The target is a metallophosphoesterase from Annadreamyvirus.

Target sequence: MARFFTSDTHFGHERIISLCNRPFSSVGEMNEVMIERWNTVVKPDDVVIHLGDVALGKIAETLPLIGRLNGYKVLVPGNHDRVFSGEKPRIRERFTPEYLKVFQKIQKETVWVSKDDKPYALASHFPYSGDSTGIDRHADKRPLDNGLPLIHGHVHDSWKHNGRMFNVGVDVNNFFPVSEDEIVDWISGL

Starting binder sequence: RALELYRELSPEDQAWVRRIVEAVFGPEFREALGSPNPSDEQFIEYIGLEELERIVAFRARNR

Predicted complex (target, then binder):
């Protein structure tokens, strides 16, 4: 059993292709390439921690695409997920069953990541800092910096590494989930 | 009820359930339970029946 991390897949989101200069000619191509790459490295018995912004567009059509992905899939919600804490309670309740059809678990929005019973990182959709140039609209959603490395998403192509922060978003990882081994190796060089 | 479902699993499946719980819940349940080495009973009671059913159903589909 291996563990992988990813974020910001934006399944079904046509506009993300131009916004992030994704190398696809259509949303259909983007979806199929991401599914293929995921299933190339993730085995059925593996665990994947998805740090949010999973699928956009018409959720009834795009969220089921997650069902084609290998692994025990855990969601740490991002701000565009309908189960995010910033979403209205009625909307979260309505969509929670739909997310649980394709994710085995919906987690808290900041979680500890451990190996050999020892925490070595935090994981969150948001970085500690560095993604805002004015009033911080995400201040109340950010993980509190406790000195640990941070596995995160949200910033798309802004960086792969920034200080103690590792971006697992697909835009900087060739649209593959990132293995825990890669992250641990990176941490060892901090 | 969660414990009954767990106890009916093979030793191999019980070990797999424990690995999933550790990979997914991490050290948070140890802190909540006040123990660095919680028993099977303690962690199964912590995650509850609904979570255990999801883990077991996933294992059955992926065997």
């Amino acid at each position: 059993m291996a563990r992988f991390f990813t974020s910001d897949t934006h399944f079904g989101h046509e506009r993300i292709i131009s916004l992030c200069n994704r190398p696809f000619s259509s949303v259909g191509e983007m979806n199929e390439v991401m599914i293929e790459r995921w299933n190339t490295v993730v085995k059925p018995d593996d665990v994947v921690i998805h740090l949010g912004d999973v699928a956009l567009g018409k959720i009834a059509e795009t969220l089921p695409l997650i069902g084609r992905l290998n692994g025990y899939k855990v969601l740490v919600p991002g701000n565009h997920d309908r189960v995010f804490s910033g979403e209205k309670p009625r909307i979260r309740e309505r969509f929670t069953p739909e997310y649980l059809k394709v994710f085995q678990k919906i987690q808290k929005e900041t979680v500890w990541v451990s190996k050999d019973d020892k925490p070595y990182a935090l994981a969150s959709h948001f970085p500690y800092s560095g993604d805002s140039t004015g009033i911080d609209r995400h201040a109340d959603k950010r993980p509190l910096d406790n000195g640990l490395p941070l596995i995160h998403g949200h910033v798309h192509d802004s960086w792969k590494h920034n200080g103690r922060m590792f971006n697992v978003g697909v835009d900087v990882n060739n649209f593959f989930p990132v293995s825990e081994d890669e992250i641990v190796d990176w941490i060892s060089g901090l | 009820r969660a414990l009954e479902l767990y106890r009916e699993l093979s030793p191999e499946d019980q070990a797999w359930v424990r690995r999933i719980v550790e990979a997914v819940f991490g050290p948070e349940f140890r802190e909540a339970l006040g123990s660095p080495n919680p028993s099977d009973e303690q962690f199964i009671e912590y995650i509850g029946l609904e979570e255990l059913e999801r883990i077991v159903a996933f294992r059955a589909r992926n065997r």

All structures and binding outcomes described here come from computation rather than measurement.

The first mutant carries F58L, in helix 4 of the binder, and its predicted binding is weaker. In the parent sequence, F58 rests against the target's G71, Y72 and Q104. With leucine there, the binder cannot be placed reliably on the target. A flat aromatic ring probably covers this surface better than a smaller, branched side chain can.

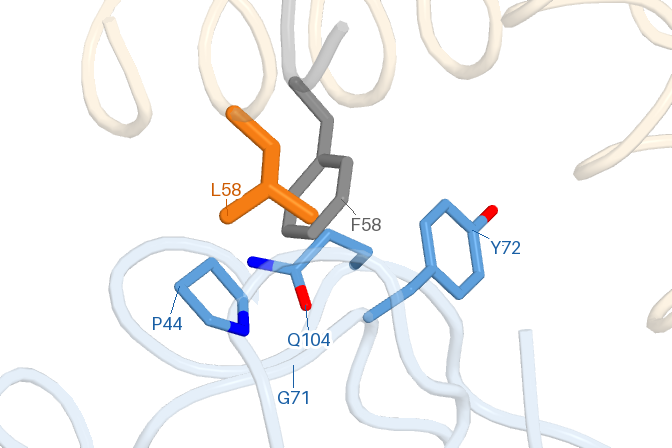
F58L is shown with the old side chain in gray, the new one in orange, and target residues P44, G71, Y72 and Q104 in blue. Each close-up shows one of several predicted models, with close polar atoms joined by dashes; a bond that most other predictions lack is treated as absent in the text.

F25H, in helix 2, leaves predicted binding about the same. Phenylalanine lies against the target's K105, whereas histidine only grazes it. Elsewhere, binder R54 gains contact with target Q104, and binder R59 loses its salt bridge to target D45. Close contact at position 25 appears dispensable, and the parent sequence is kept.

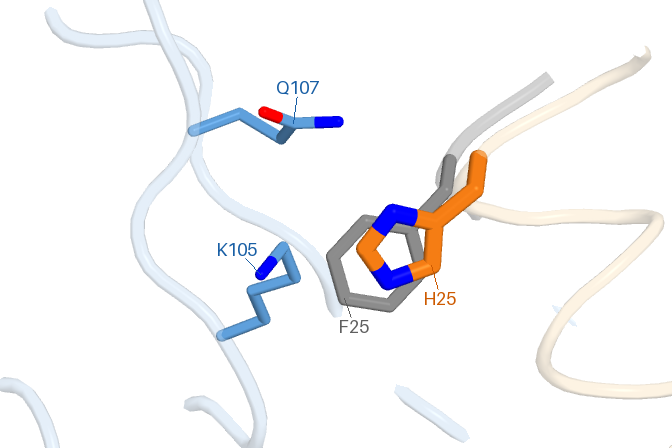
F25H is shown beside target residues K105 and Q107.

With V24L, also in helix 2, the binder is less likely to bind, by the model. V24 nestles among the target's Y72, V74 and K105, while its backbone forms a hydrogen bond to target Q107. The mutant has no dependable bound structure. Leucine is just as nonpolar but reaches farther, so the site may have little room to spare.

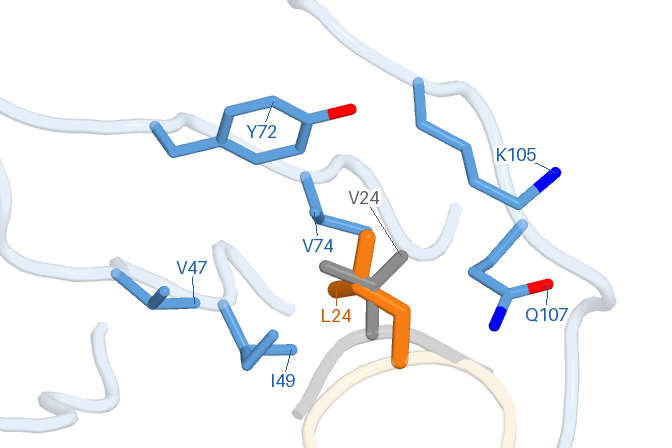
V24L is shown among target residues V47, I49, Y72, V74, K105 and Q107.

The predicted effect of I55F, in helix 4, is negative. I55 leans on the target's Y72, and the binder's placement becomes uncertain when phenylalanine replaces it. Two aromatic rings can pair well, but binder I20, V24 and F58 already surround this tyrosine, and another ring may crowd them.

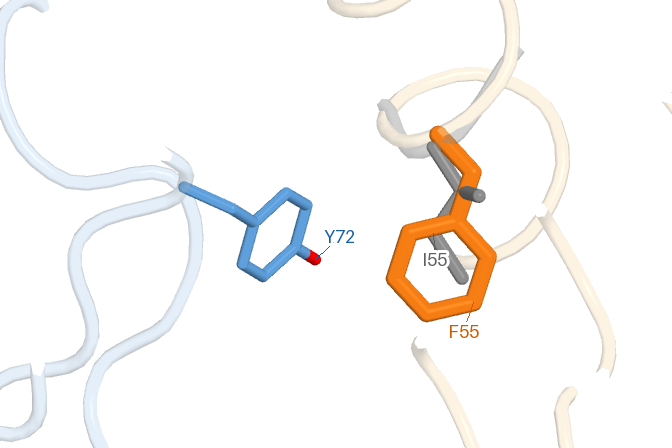
I55F is shown next to target residue Y72.

Two mutations in helix 2, A23L and P27S, together make predicted binding stronger. A23 offers only a backbone hydrogen bond to the target's R3. Leucine keeps that bond and adds side-chain contact with target M1, R3 and V47. P27 lies against target S114, whereas serine contacts target W112 and forms a hydrogen bond to its backbone. Binder E28 also shifts its salt bridge from target K108 to K105. Either the added nonpolar contact or the new hydrogen bond could account for the gain. Both mutations are carried forward in the new parent sequence.

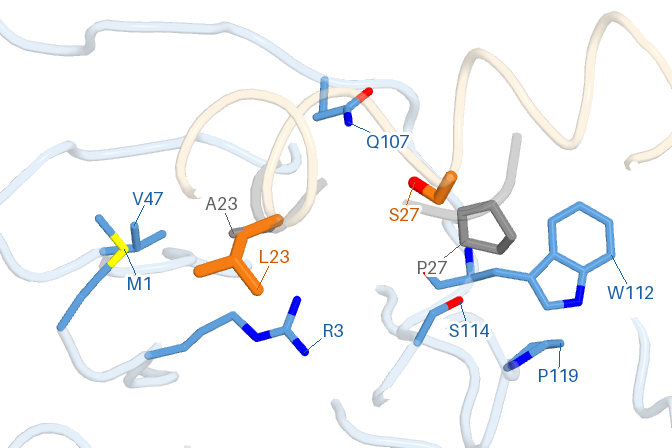
A23L and P27S are shown with target residues M1, R3, V47, W112 and S114.

The next mutant combines V24Q in helix 2 with N62K in helix 4, and predicted binding is much weaker. V24 is held among the target's Y72, V74 and K105, while N62 only brushes target P44. No reliable complex emerges for the mutant. A longer, polar side chain in the snug site of V24 is the likelier cause, although the two mutations are not separated.

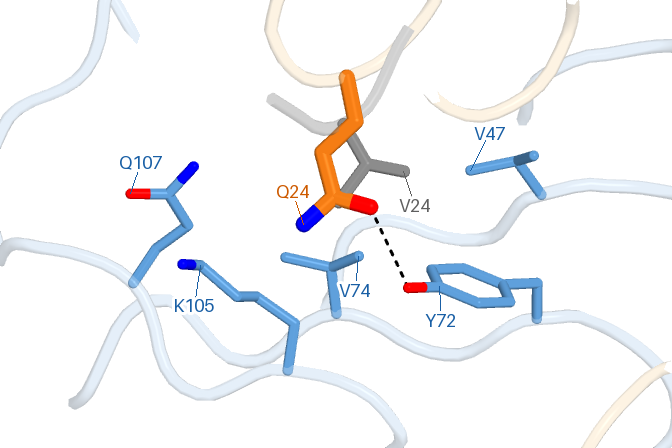
V24Q is shown among target residues V47, Y72, V74, K105 and Q107.

R30Y, in helix 2, has a negative predicted effect. Arginine touches the target's D117 and forms a salt bridge with it. Tyrosine keeps the contact but offers a neutral hydrogen bond in place of the charge pair. Binder S27 gains contacts with target S114 and P119, and binder E28 returns to target K108, yet these changes evidently do not compensate. A positive charge may be the better partner for the aspartate.

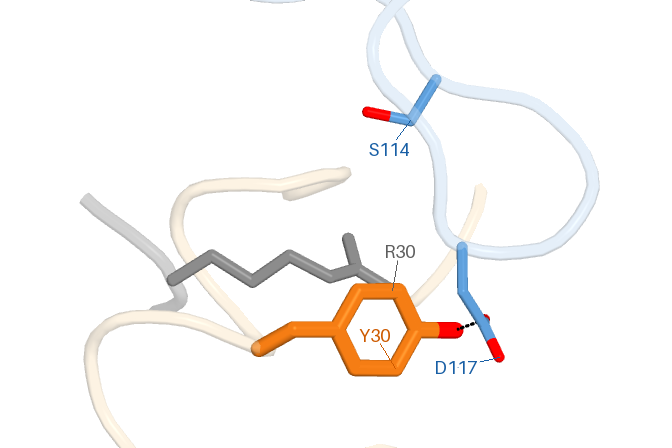
R30Y is shown near target residues S114 and D117.

A mutant with V24K in helix 2 and R54K in helix 4 is far less likely to bind, by the model. V24 occupies its largely nonpolar site, whereas R54 makes only glancing contact with the target's L100. The mutant's position on the target is unresolved. R54K keeps its charge, but V24K puts a long, positive side chain beside target K105, which makes it the more plausible source of the loss.

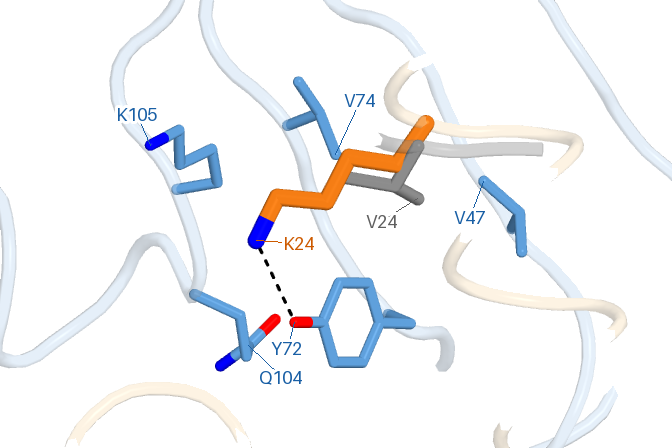
V24K is shown with target residues V47, Y72, V74, Q104 and K105.

Predicted binding is weaker when E28R reverses a charge in helix 2. E28 forms a salt bridge with the target's K105, while arginine lies against target W112 instead. Binder E51 takes over the pairing with K105, but this does not rescue the mutant. With target K105 and K108 both within reach, the region probably suits an acidic side chain better than a basic one.

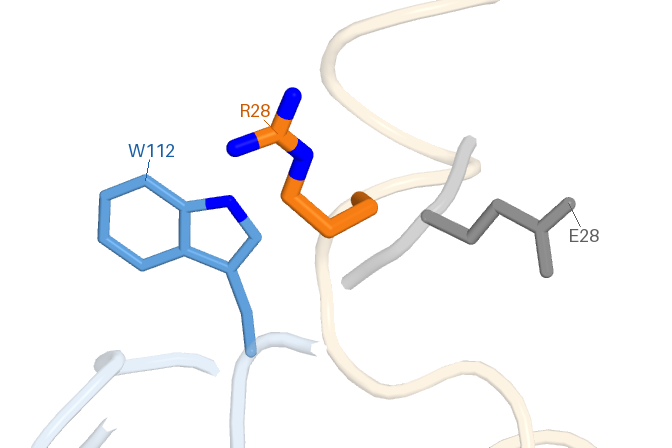
E28R is shown near target residue W112, with the old binder superimposed on the new pose.

E31N in helix 2 and N37G in a loop jointly have a negative predicted effect. E31 forms a salt bridge with the target's K108 and touches target W112, and N37 lightly meets target D117. Neither replacement keeps a consistent contact, and target K105 again switches from binder E28 to E51. The loss of the acidic residue is a reasonable explanation, although glycine may also loosen the loop.

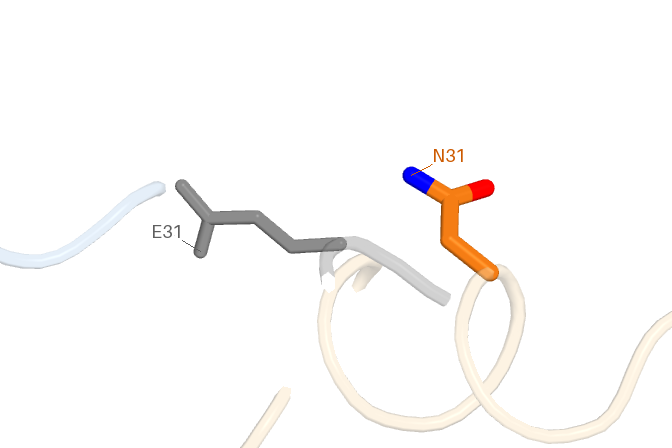
E31N is shown with the old binder superimposed on the new pose and no target residue close enough to draw.

N62L, near the end of helix 4, makes the binder more likely to bind, by the model. Asparagine only skims the target's P44, but leucine settles against both P44 and D45. Its branched hydrocarbon side chain probably covers the proline ring and the neighboring carbon atoms more fully. Leucine also favors a helix more than asparagine does. This mutant becomes the parent sequence.

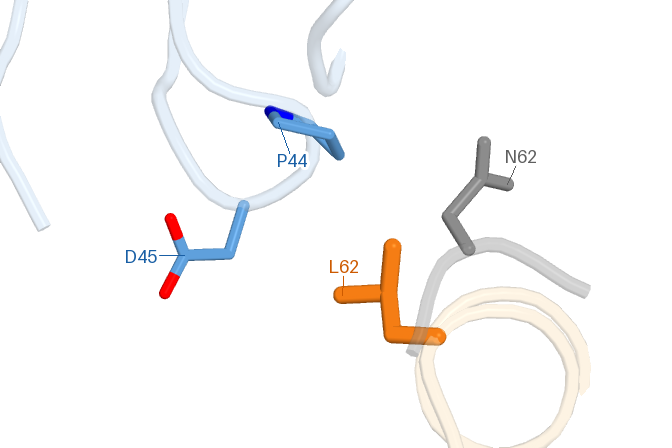
N62L is shown against target residues P44 and D45.

Pairing I20M in helix 2 with F58R in helix 4 gives weaker predicted binding. Methionine keeps the contacts of I20 with the target's M1 and Y72 and adds target V47. Arginine stays against Y72 but trades the ring's contacts with target G71 and Q104 for hydrogen bonds to the backbone of target P44 and G71. Binder E51 gains a hydrogen bond to Y72, while binder I55 loses contact with it and binder V24 loses its backbone bond to target Q107. The new polar bonds may be a poor exchange for aromatic packing, though I20M could share the responsibility.

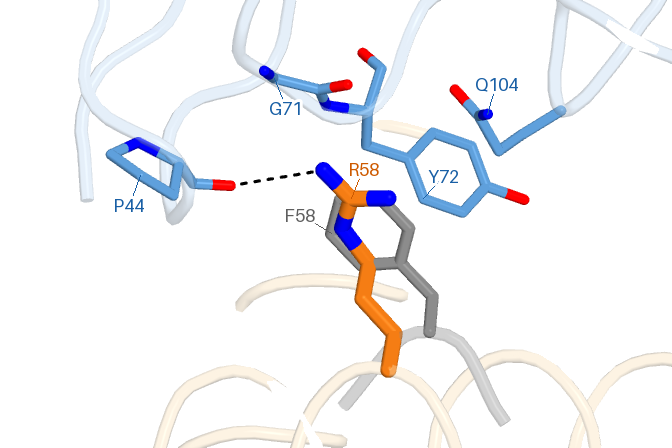
F58R is shown with target residues P44, G71, Y72 and Q104.

For V24I, the predicted effect is negative. In the current parent sequence, valine contacts the target's V47, Y72, V74 and K105. Isoleucine retains the last three but loses V47 and the backbone hydrogen bond to target Q107. Since isoleucine branches as valine does and is only one carbon larger, the result suggests a tight size limit, with extra bulk nudging helix 2 away from the target.

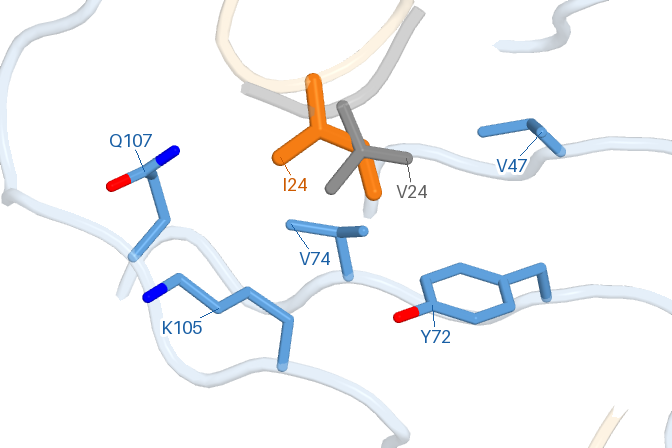
V24I is shown among target residues V47, Y72, V74, K105 and Q107.

S27W makes no appreciable difference to predicted binding. Serine touches the target's W112, and tryptophan extends this contact to target D117 and P119. The position seems open enough to accept a large ring, but covering more surface brings no evident benefit. The parent sequence keeps serine.

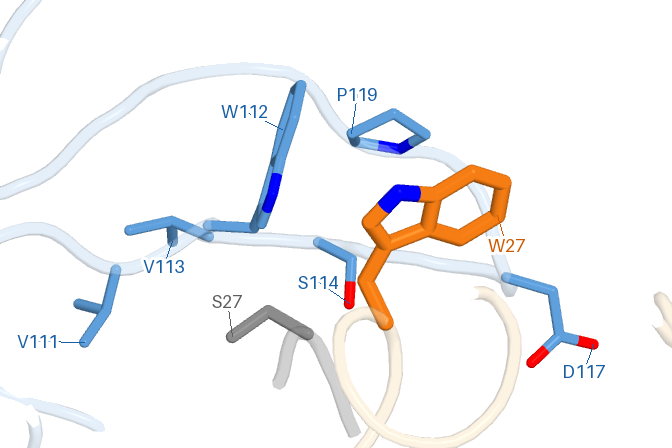
S27W is shown with target residues V111, W112, S114, D117 and P119.

When V24L is combined with F58W, predicted binding becomes much weaker. Both original residues touch the target's Y72, V24 from helix 2 and F58 from helix 4, and enlarging both leaves no trustworthy bound arrangement. V24L was already unfavorable by itself in an earlier parent sequence. Tryptophan may add to the crowding, but its own effect is not isolated.

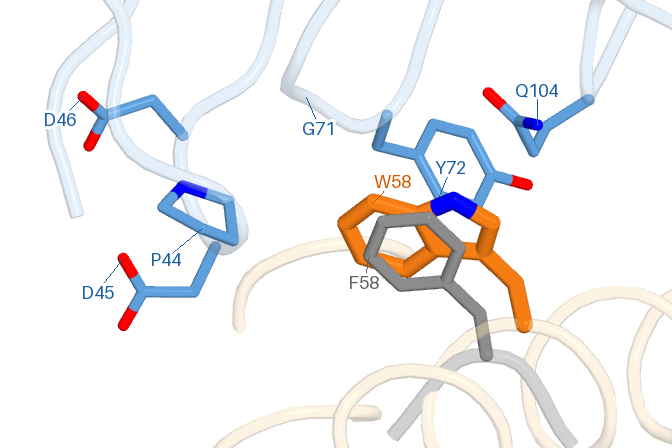
F58W is shown near target residues P44, D45, G71, Y72 and Q104.

With I20L, in helix 2, the binder is about as likely to bind as before, by the model. Leucine touches the target's M1 and Y72, just as isoleucine does. Binder V24 loses its backbone hydrogen bond to target Q107, while binder S27 gains one to the backbone of target S114. Position 20 appears to accept either branching pattern, and the parent sequence is unchanged.

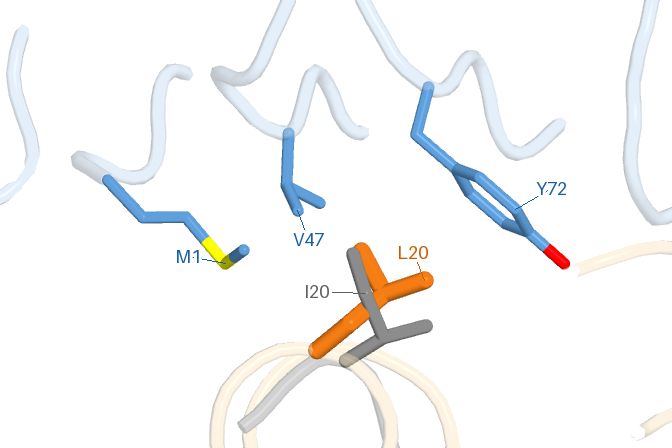
I20L is shown beside target residues M1, V47 and Y72.

The predicted effect of P36T in the loop together with L62M in helix 4 is strongly negative. Threonine makes fuller contact with the target's D117 than proline does, and methionine touches target P44 and D45 as leucine does. These contacts do not explain the loss. Both replacements are more flexible than the originals, which could matter, but neither is tested alone.

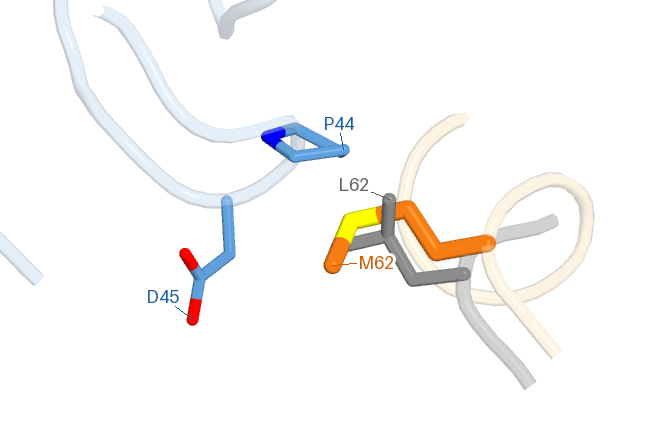
L62M is shown against target residues P44 and D45.

W16F, in helix 2, gives stronger predicted binding. Tryptophan and phenylalanine both rest on the target's M1, so no new contact accounts for the gain. The smaller ring may simply fit better against the methionine or within the binder itself. The mutation is retained.

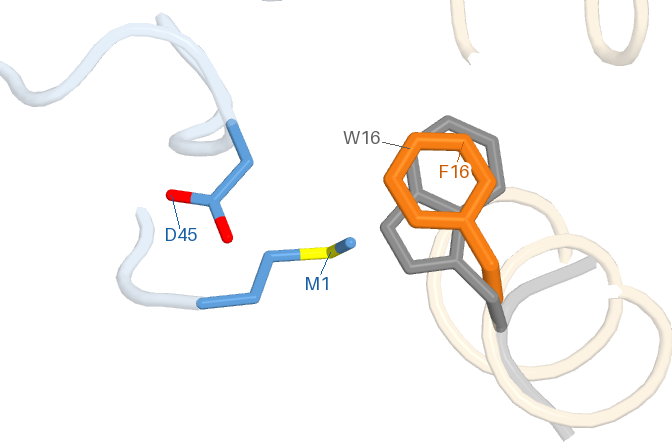
W16F is shown near target residues M1 and D45.

The best design overall carries W16F, A23L, P27S and N62L. Its predicted binding is much stronger than that of the starting binder, and its interface is modeled with confidence.

Final binder sequence: RALELYRELSPEDQAFVRRIVELVFGSEFREALGSPNPSDEQFIEYIGLEELERIVAFRARLR

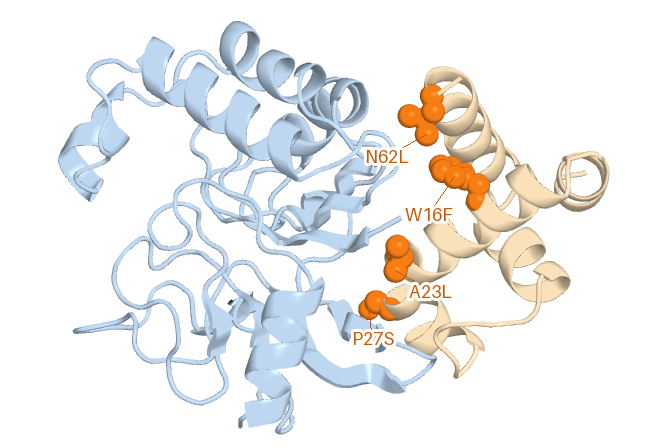
The whole final complex is shown with the target in pale blue, the binder in pale orange, and the side chains that differ from the start as orange spheres.

Against this target, the predictions favor a closely fitted nonpolar core supplied by helices 2 and 4 of the binder. Position 24 is best left as valine, which sits among the target's V47, Y72, V74 and K105, since every mutant with a larger residue there fares worse. Isoleucine at 55 and phenylalanine at 58 are preferred around target Y72, with isoleucine or leucine at 20. Phenylalanine at 16 and leucine at 23 cover target M1, although the latter is tested only together with P27S. Leucine at 62 extends the interface onto target P44 and D45.

Around this core, the predictions favor glutamates at binder positions 28 and 31, facing target K105 and K108, and arginine at 30, although its salt bridge to target D117 is not seen in the final model. Positions 25 and 27 are more forgiving, accepting histidine and tryptophan respectively. The changes to avoid are added bulk, polarity or charge at 24, an aromatic ring at 55, loss of phenylalanine at 58, a positive charge at 28, and the combination of P36T with L62M.